# A nanobody against an acidic face of a DUF86 protein

How do you get a grip on a surface where carboxylates sit right beside hydrocarbon? Charged groups are costly to pull out of water unless they find a partner, while leucines and prolines are easy to bury. Our site mixes both, and it belongs to a DUF86 domain-containing protein from Cyanophyceae.

Here is the target: MNRDKSSLLDIFNAANRVLQFAKGMDKSVLATNEEKQSAILYQIIIIGEATKRLSPEFRSQYPEIPWKDIAGMRDILVHQYDKINATTLWDVVEKDIPELLELLNCLFPDFR

And here is our starting nanobody: EVQLVESGGGLVQAGGSLRLSCVASGIGANLEYMAWYRQPPGNERDWVATITRRTIYYADSVKGRFTVSRDNAKNTLYLQMNSLEPEDTATYYCWDIKNQIWGQGTLVTVSS

Every structure and binding effect we discuss comes from computation rather than experiment. Residues are numbered sequentially along each chain, not by an antibody scheme.

The target offers a helical face carrying Lys95, Asp96, Glu99, Glu102, Leu103, Cys106 and Leu107. Nearby are a loop with Pro63, Glu64 and Pro66, and the helical Asp69. The nanobody meets them with all three CDRs and part of its framework. We compare each design with the parent sequence, meaning the best one so far.

## Thr55Ser and Ile97Met

We begin with Thr55Ser in CDR2 and Ile97Met in CDR3, and predicted binding is essentially unchanged. Serine, like threonine, only grazes the target's Glu99. Methionine keeps isoleucine's packing against the target's Leu103 and Leu107 and also reaches Glu64. The pair seems tolerated, but we keep the parent sequence.

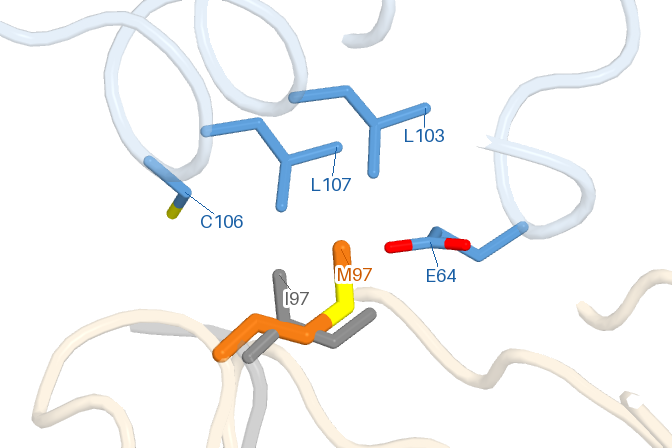
Ile97Met beside the target's Glu64, Leu103, Cys106 and Leu107, with the old side chain gray, the new one orange and target residues blue. The close-ups each come from a single predicted structure, whose polar contacts are dashed; the text follows the consensus of the predictions, so the two can differ.

## Arg54Asp

Arg54Asp reverses a charge in CDR2, and predicted affinity holds about level. Aspartate still lies against the target's Lys95 and keeps the backbone hydrogen bond to Glu99, although it gives up packing on Glu99 and brings a like charge close to it. A backbone bond needs no particular side chain, which may explain the tolerance. Arginine stays.

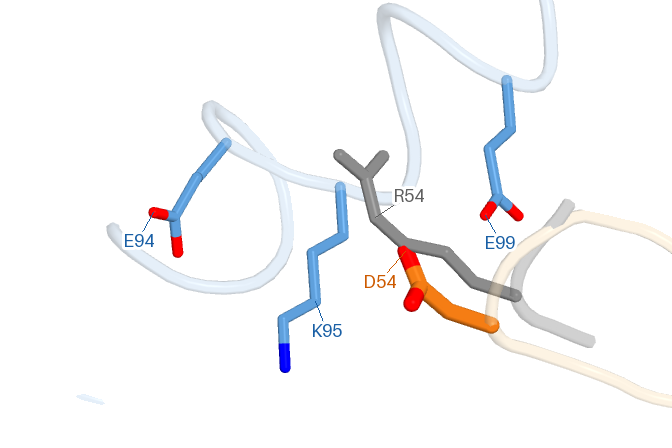
Arg54Asp with the target's Glu94, Lys95 and Glu99.

## Tyr57Glu

With Tyr57Glu, also in CDR2, the design comes out behind in the prediction. The tyrosine rests on the target's Pro66, a classic pairing of an aromatic ring with proline. The glutamate design cannot be placed reliably, so we can only infer that losing the ring and adding an acid near the target's Asp69 is unfavorable.

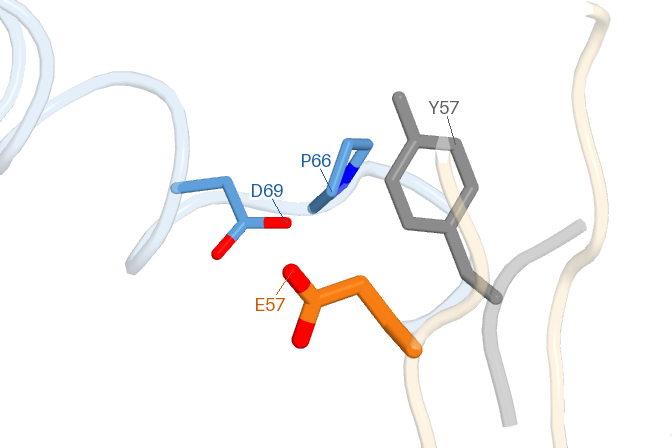
Tyr57Glu with the target's Pro66 and Asp69.

## Tyr57Phe

Tyr57Phe removes only the hydroxyl, and predicted binding is reduced. Again there is no trustworthy arrangement to inspect. A ring alone is apparently not enough, though tyrosine's packing on the target's Pro66 does not tell us why the hydroxyl matters. We keep Tyr57.

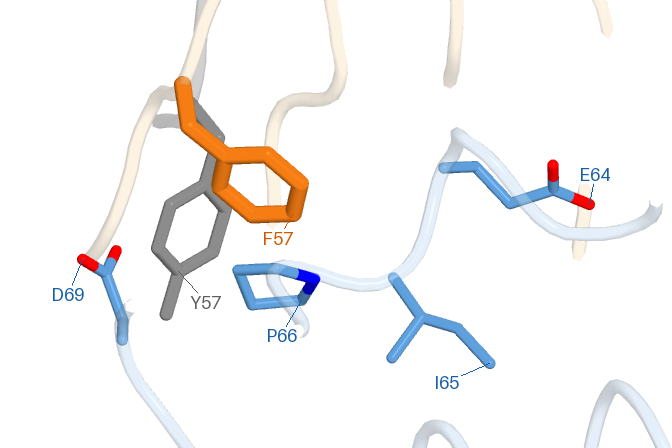
Tyr57Phe with the target's Glu64, Ile65, Pro66 and Asp69.

## Tyr33Lys

Over in CDR1, Tyr33Lys makes the nanobody far less likely to bind, by the model. The tyrosine packs against the target's Glu102 and hydrogen-bonds to it. Lysine could in principle pair with that acid, but no dependable complex emerges. Perhaps a flexible, charged chain cannot stand in for a broad ring, and we discard it.

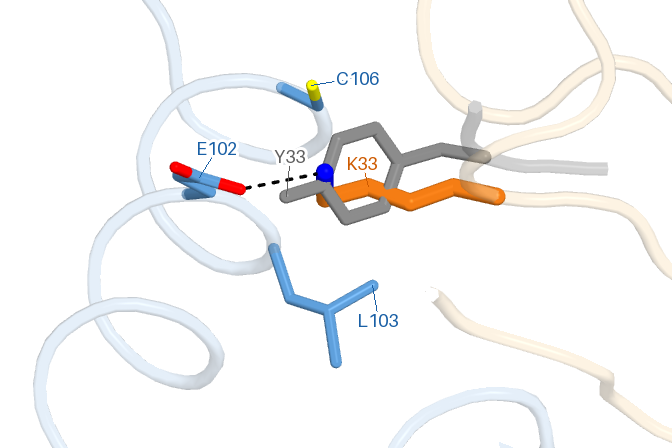
Tyr33Lys with the target's Glu102, Leu103 and Cys106.

## Trp95Phe

Trp95Phe, in CDR3, is predicted to destabilize the complex. The binder's tryptophan spans the target's Glu64 and Leu107, whereas phenylalanine just brushes Glu64 and loses the leucine. The smaller ring is probably too short to bridge the two, so tryptophan remains.

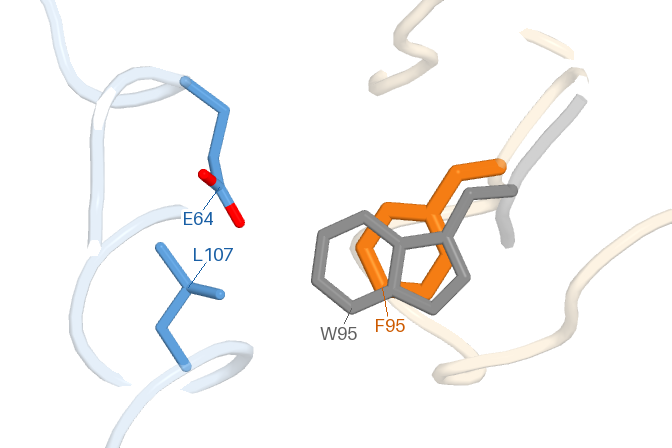
Trp95Phe with the target's Glu64 and Leu107.

## Tyr33Phe

Now take Tyr33Phe in CDR1: predicted affinity rises. The hydrogen bond to the target's Glu102 disappears, but the ring still packs on that residue and now meets Leu103 too. Nonpolar contact seems to be worth more here than a bond for which water can compete. This design becomes the parent sequence.

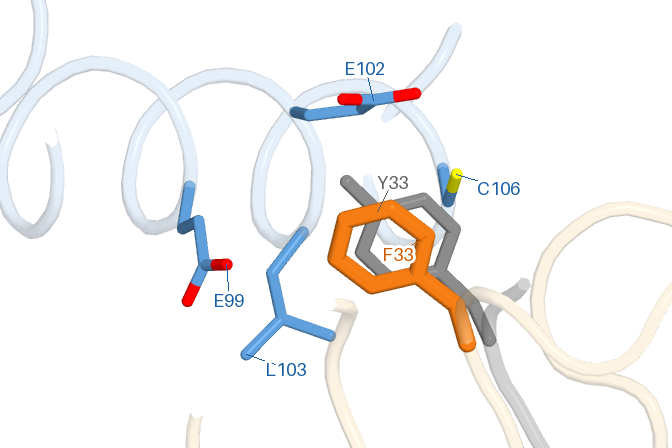
Tyr33Phe with the target's Glu99, Glu102, Leu103 and Cys106.

## Thr50Asn

For Thr50Asn in CDR2, predicted binding is sharply reduced. Threonine hydrogen-bonds to the backbone of the target's Glu64 and packs against that residue. With asparagine, the model finds no convincing fit. Its longer, flat amide may be unable to make both interactions in the same space, and we leave it aside.

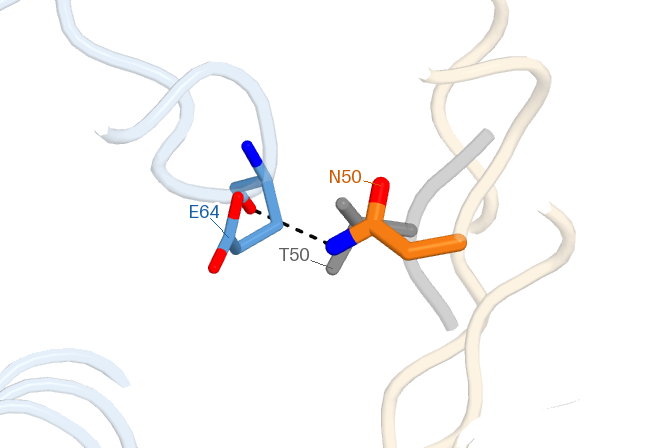
Thr50Asn with the target's Glu64.

## Lys98Arg

Lys98Arg in CDR3 leaves predicted binding much as it was. Both side chains lie against the target's Cys106, and arginine adds a salt bridge to Glu102. That extra bridge brings no clear gain, possibly because shedding water offsets the attraction. We stay with lysine.

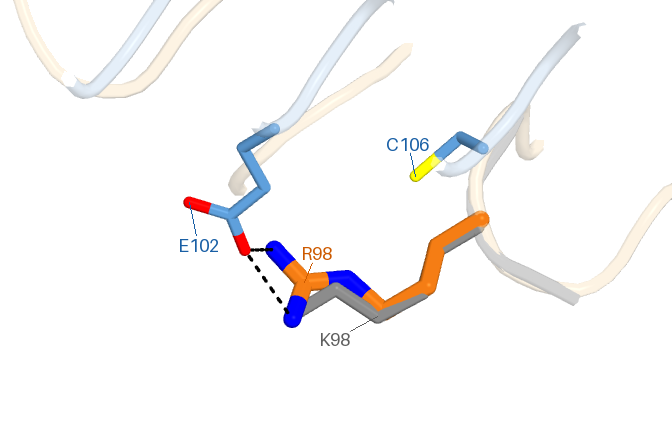
Lys98Arg with the target's Glu102 and Cys106.

## Thr50Ser

Thr50Ser trims a methyl group from CDR2, and predicted affinity falls. Serine has a hydroxyl, yet it loses the bond to the backbone of the target's Glu64 and hardly meets that residue. Elsewhere, the binder's Ile97 gains contact with Glu64, while its Tyr57 loses contact with Asp69. Together with asparagine, this suggests that threonine's compact, branched shape holds its hydroxyl in place. We retain it.

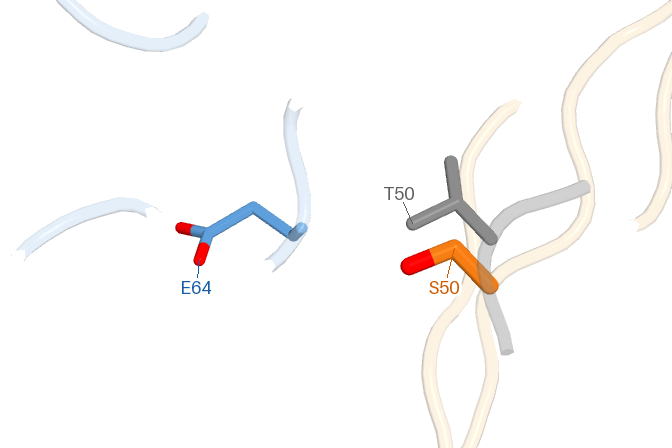
Thr50Ser with the target's Glu64.

## Phe33Ala

Phe33Ala in CDR1 comes out far behind in the prediction. We remove the ring that covers the target's Glu102 and Leu103, and the complex no longer has a well-defined geometry. As with lysine, the likely lesson is that this position needs a broad packing surface. Phenylalanine stays.

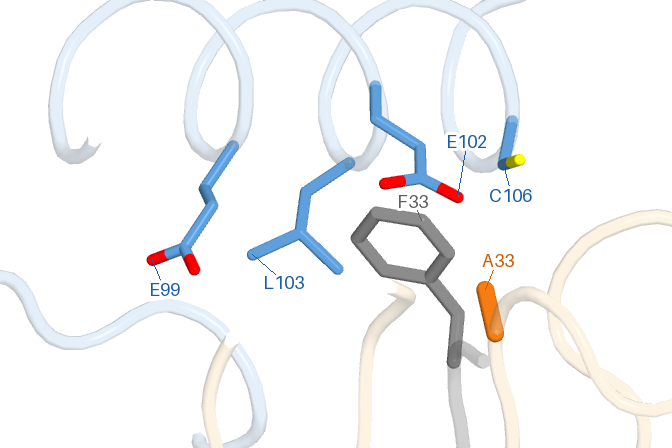
Phe33Ala with the target's Glu99, Glu102, Leu103 and Cys106.

## Thr55Lys

Thr55Lys in CDR2 is predicted to stabilize the complex. Where threonine only skims the target's Glu99, lysine forms a salt bridge with Asp96, and the binder's neighboring Arg54 now pairs with Asp96 as well. A long, positive side chain seems to reach an acid that threonine and serine cannot. We adopt this as the parent sequence.

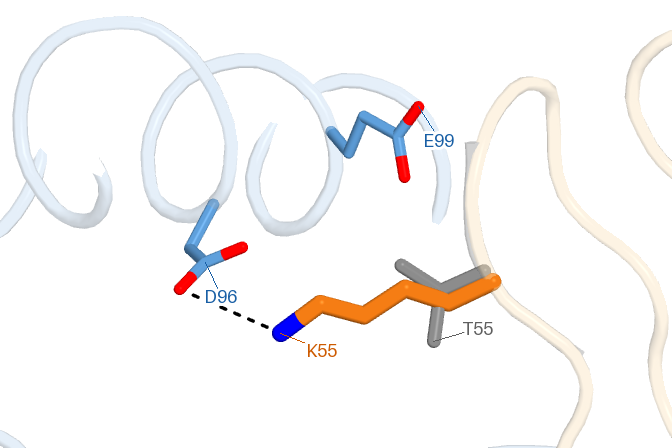
Thr55Lys with the target's Asp96 and Glu99.

## Arg53Asn and Arg54Gln

Arg53Asn and Arg54Gln together neutralize two CDR2 charges, and predicted affinity falls steeply. In the parent sequence, Arg53 forms a salt bridge with the target's Glu102, while Arg54 pairs with Asp96 and Glu99 and sits against Lys95. The new design has no reliable placement. Losing those charge pairs is a plausible cause, but we cannot divide the blame, especially as position 54 tolerates aspartate in the starting sequence. Both arginines remain.

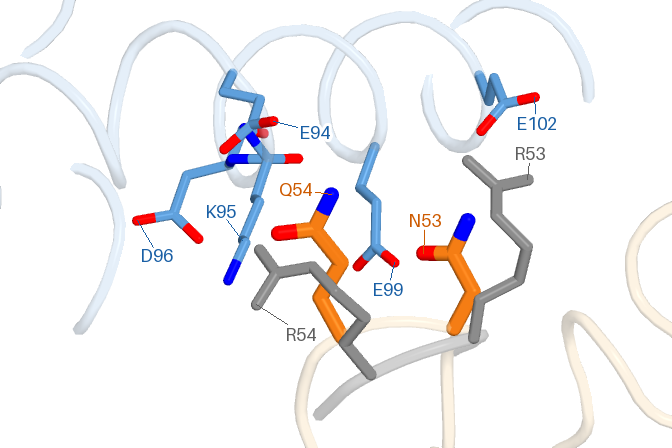
Arg53Asn and Arg54Gln, overlaid on the parent's pose, with the target's Glu94, Lys95, Asp96, Glu99 and Glu102.

## Glu32Asp and Ile97Met

Combine Glu32Asp in CDR1 with Ile97Met in CDR3, and predicted binding is improved. Neither acid at position 32 makes lasting contact with the target, and methionine covers Leu103 and Leu107 as isoleucine does.

The differences appear elsewhere. The binder's Phe33 extends its packing to the target's Glu99 and Cys106, and Thr52 settles against Glu99. The binder's Arg54 gives up packing on Glu99 but escapes the nearby positive charge of Lys95. The interface may be seating itself better, though neither replacement is tested alone. Both go into the parent sequence.

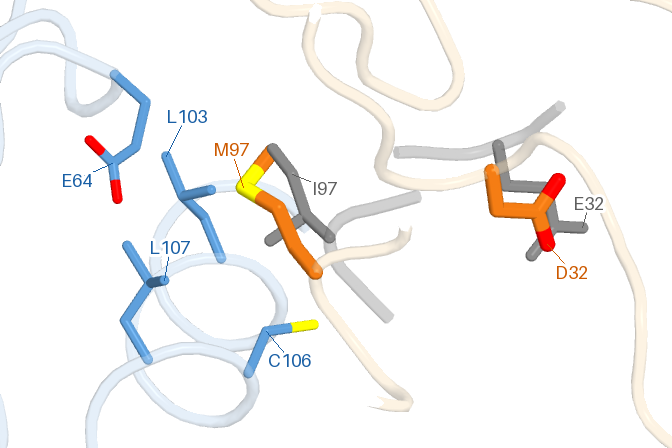
Glu32Asp and Ile97Met, with the target's Glu64, Leu103, Cys106 and Leu107.

## Lys55Thr and Tyr57Leu

With Lys55Thr and Tyr57Leu in CDR2, the nanobody is much less likely to bind, by the model. Threonine contacts the target's Pro66 and hydrogen-bonds to Glu99, but the salt bridge from position 55 to Asp96 is gone. Leucine keeps tyrosine's contact with Pro66 and loses Asp69.

The binder's Phe33, Thr52 and Met97 also lose some packing, and its Arg54 again approaches the charge of the target's Lys95. Given the earlier designs, both replacements may contribute, and we keep neither.

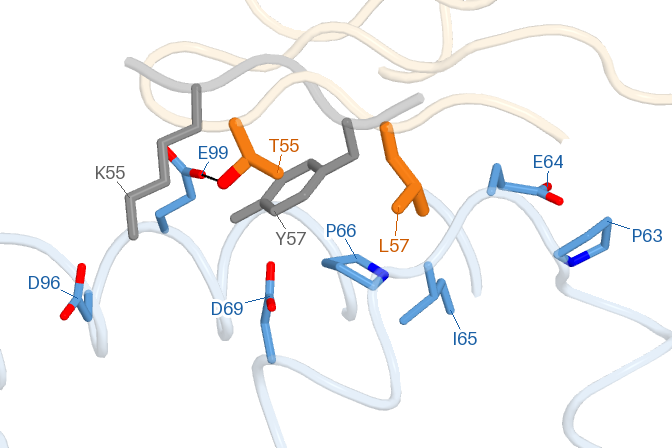
Lys55Thr and Tyr57Leu with the target's Pro63, Glu64, Ile65, Pro66, Asp69, Asp96 and Glu99.

## Met97Gln

Met97Gln in CDR3 is predicted to destabilize the complex severely. Methionine lies on the target's Leu103 and Leu107, while the glutamine design gives no settled structure. The two side chains are similar in length, so polarity is the likely problem: leucines offer an amide no hydrogen-bond partner. We keep methionine.

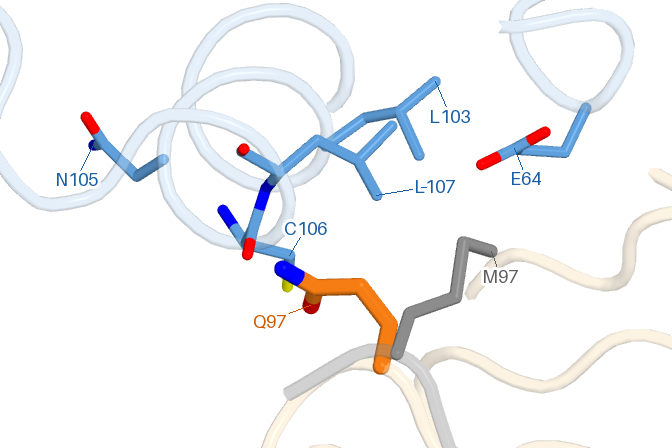
Met97Gln, overlaid on the parent's pose, with the target's Glu64, Leu103, Asn105, Cys106 and Leu107.

## Phe33His

Phe33His in CDR1 comes out behind in the prediction. Histidine hydrogen-bonds to the target's Glu102 and still touches Cys106, but loses phenylalanine's packing on Glu99, Glu102 and Leu103. The binder's Arg54 regains contact with Glu99. As with tyrosine, a polar ring seems a poor exchange for nonpolar coverage, so phenylalanine stays.

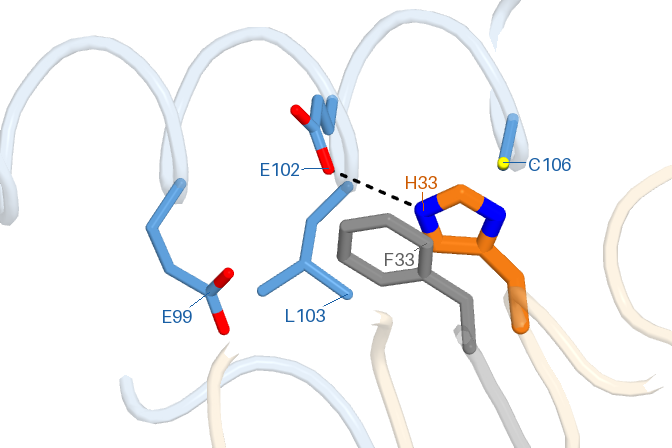
Phe33His with the target's Glu99, Glu102, Leu103 and Cys106.

## What this target wants from a binder

The best design carries Glu32Asp, Tyr33Phe, Thr55Lys and Ile97Met. It comes out far ahead of the start in the prediction, with a confidently modelled interface.

Here is its sequence: EVQLVESGGGLVQAGGSLRLSCVASGIGANLDFMAWYRQPPGNERDWVATITRRKIYYADSVKGRFTVSRDNAKNTLYLQMNSLEPEDTATYYCWDMKNQIWGQGTLVTVSS

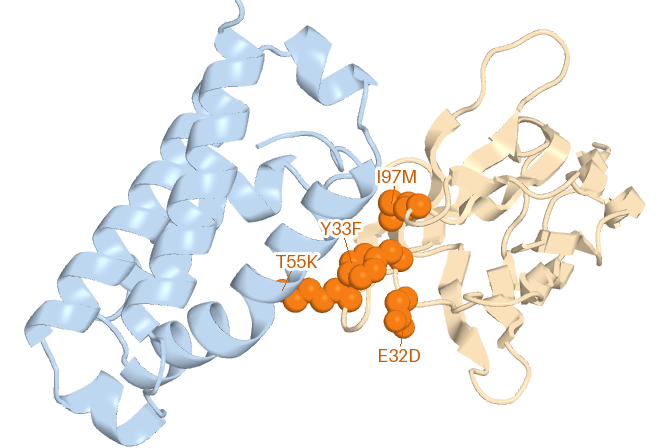
The whole final complex, with the target pale blue, the binder pale orange and the side chains that differ from the start as orange spheres.

Over the target's Leu103, Cys106 and Leu107, the predictions favor nonpolar cover: phenylalanine at binder position 33, tryptophan at 95, and methionine or isoleucine at 97. Along the acidic stretch of Asp96, Glu99 and Glu102, they favor a positive CDR2, with Lys55 beside Arg53 and Arg54. The case for lysine at 55 is the clearest.

Around the target's loop, they favor specific shapes: the binder's Thr50 against Glu64, and its Tyr57 over Pro66 and Asp69. The binder's Tyr37, Trp47 and Thr52 also make contacts, but are never varied. Its position 98 accepts either lysine or arginine.

The predictions argue against shrinking the aromatic side chains, making positions 33 or 97 polar, replacing Thr50 or Tyr57 even conservatively, or removing both CDR2 arginines together. On this surface, an added hydrogen bond or salt bridge does not guarantee better predicted binding, least of all when it costs nonpolar packing.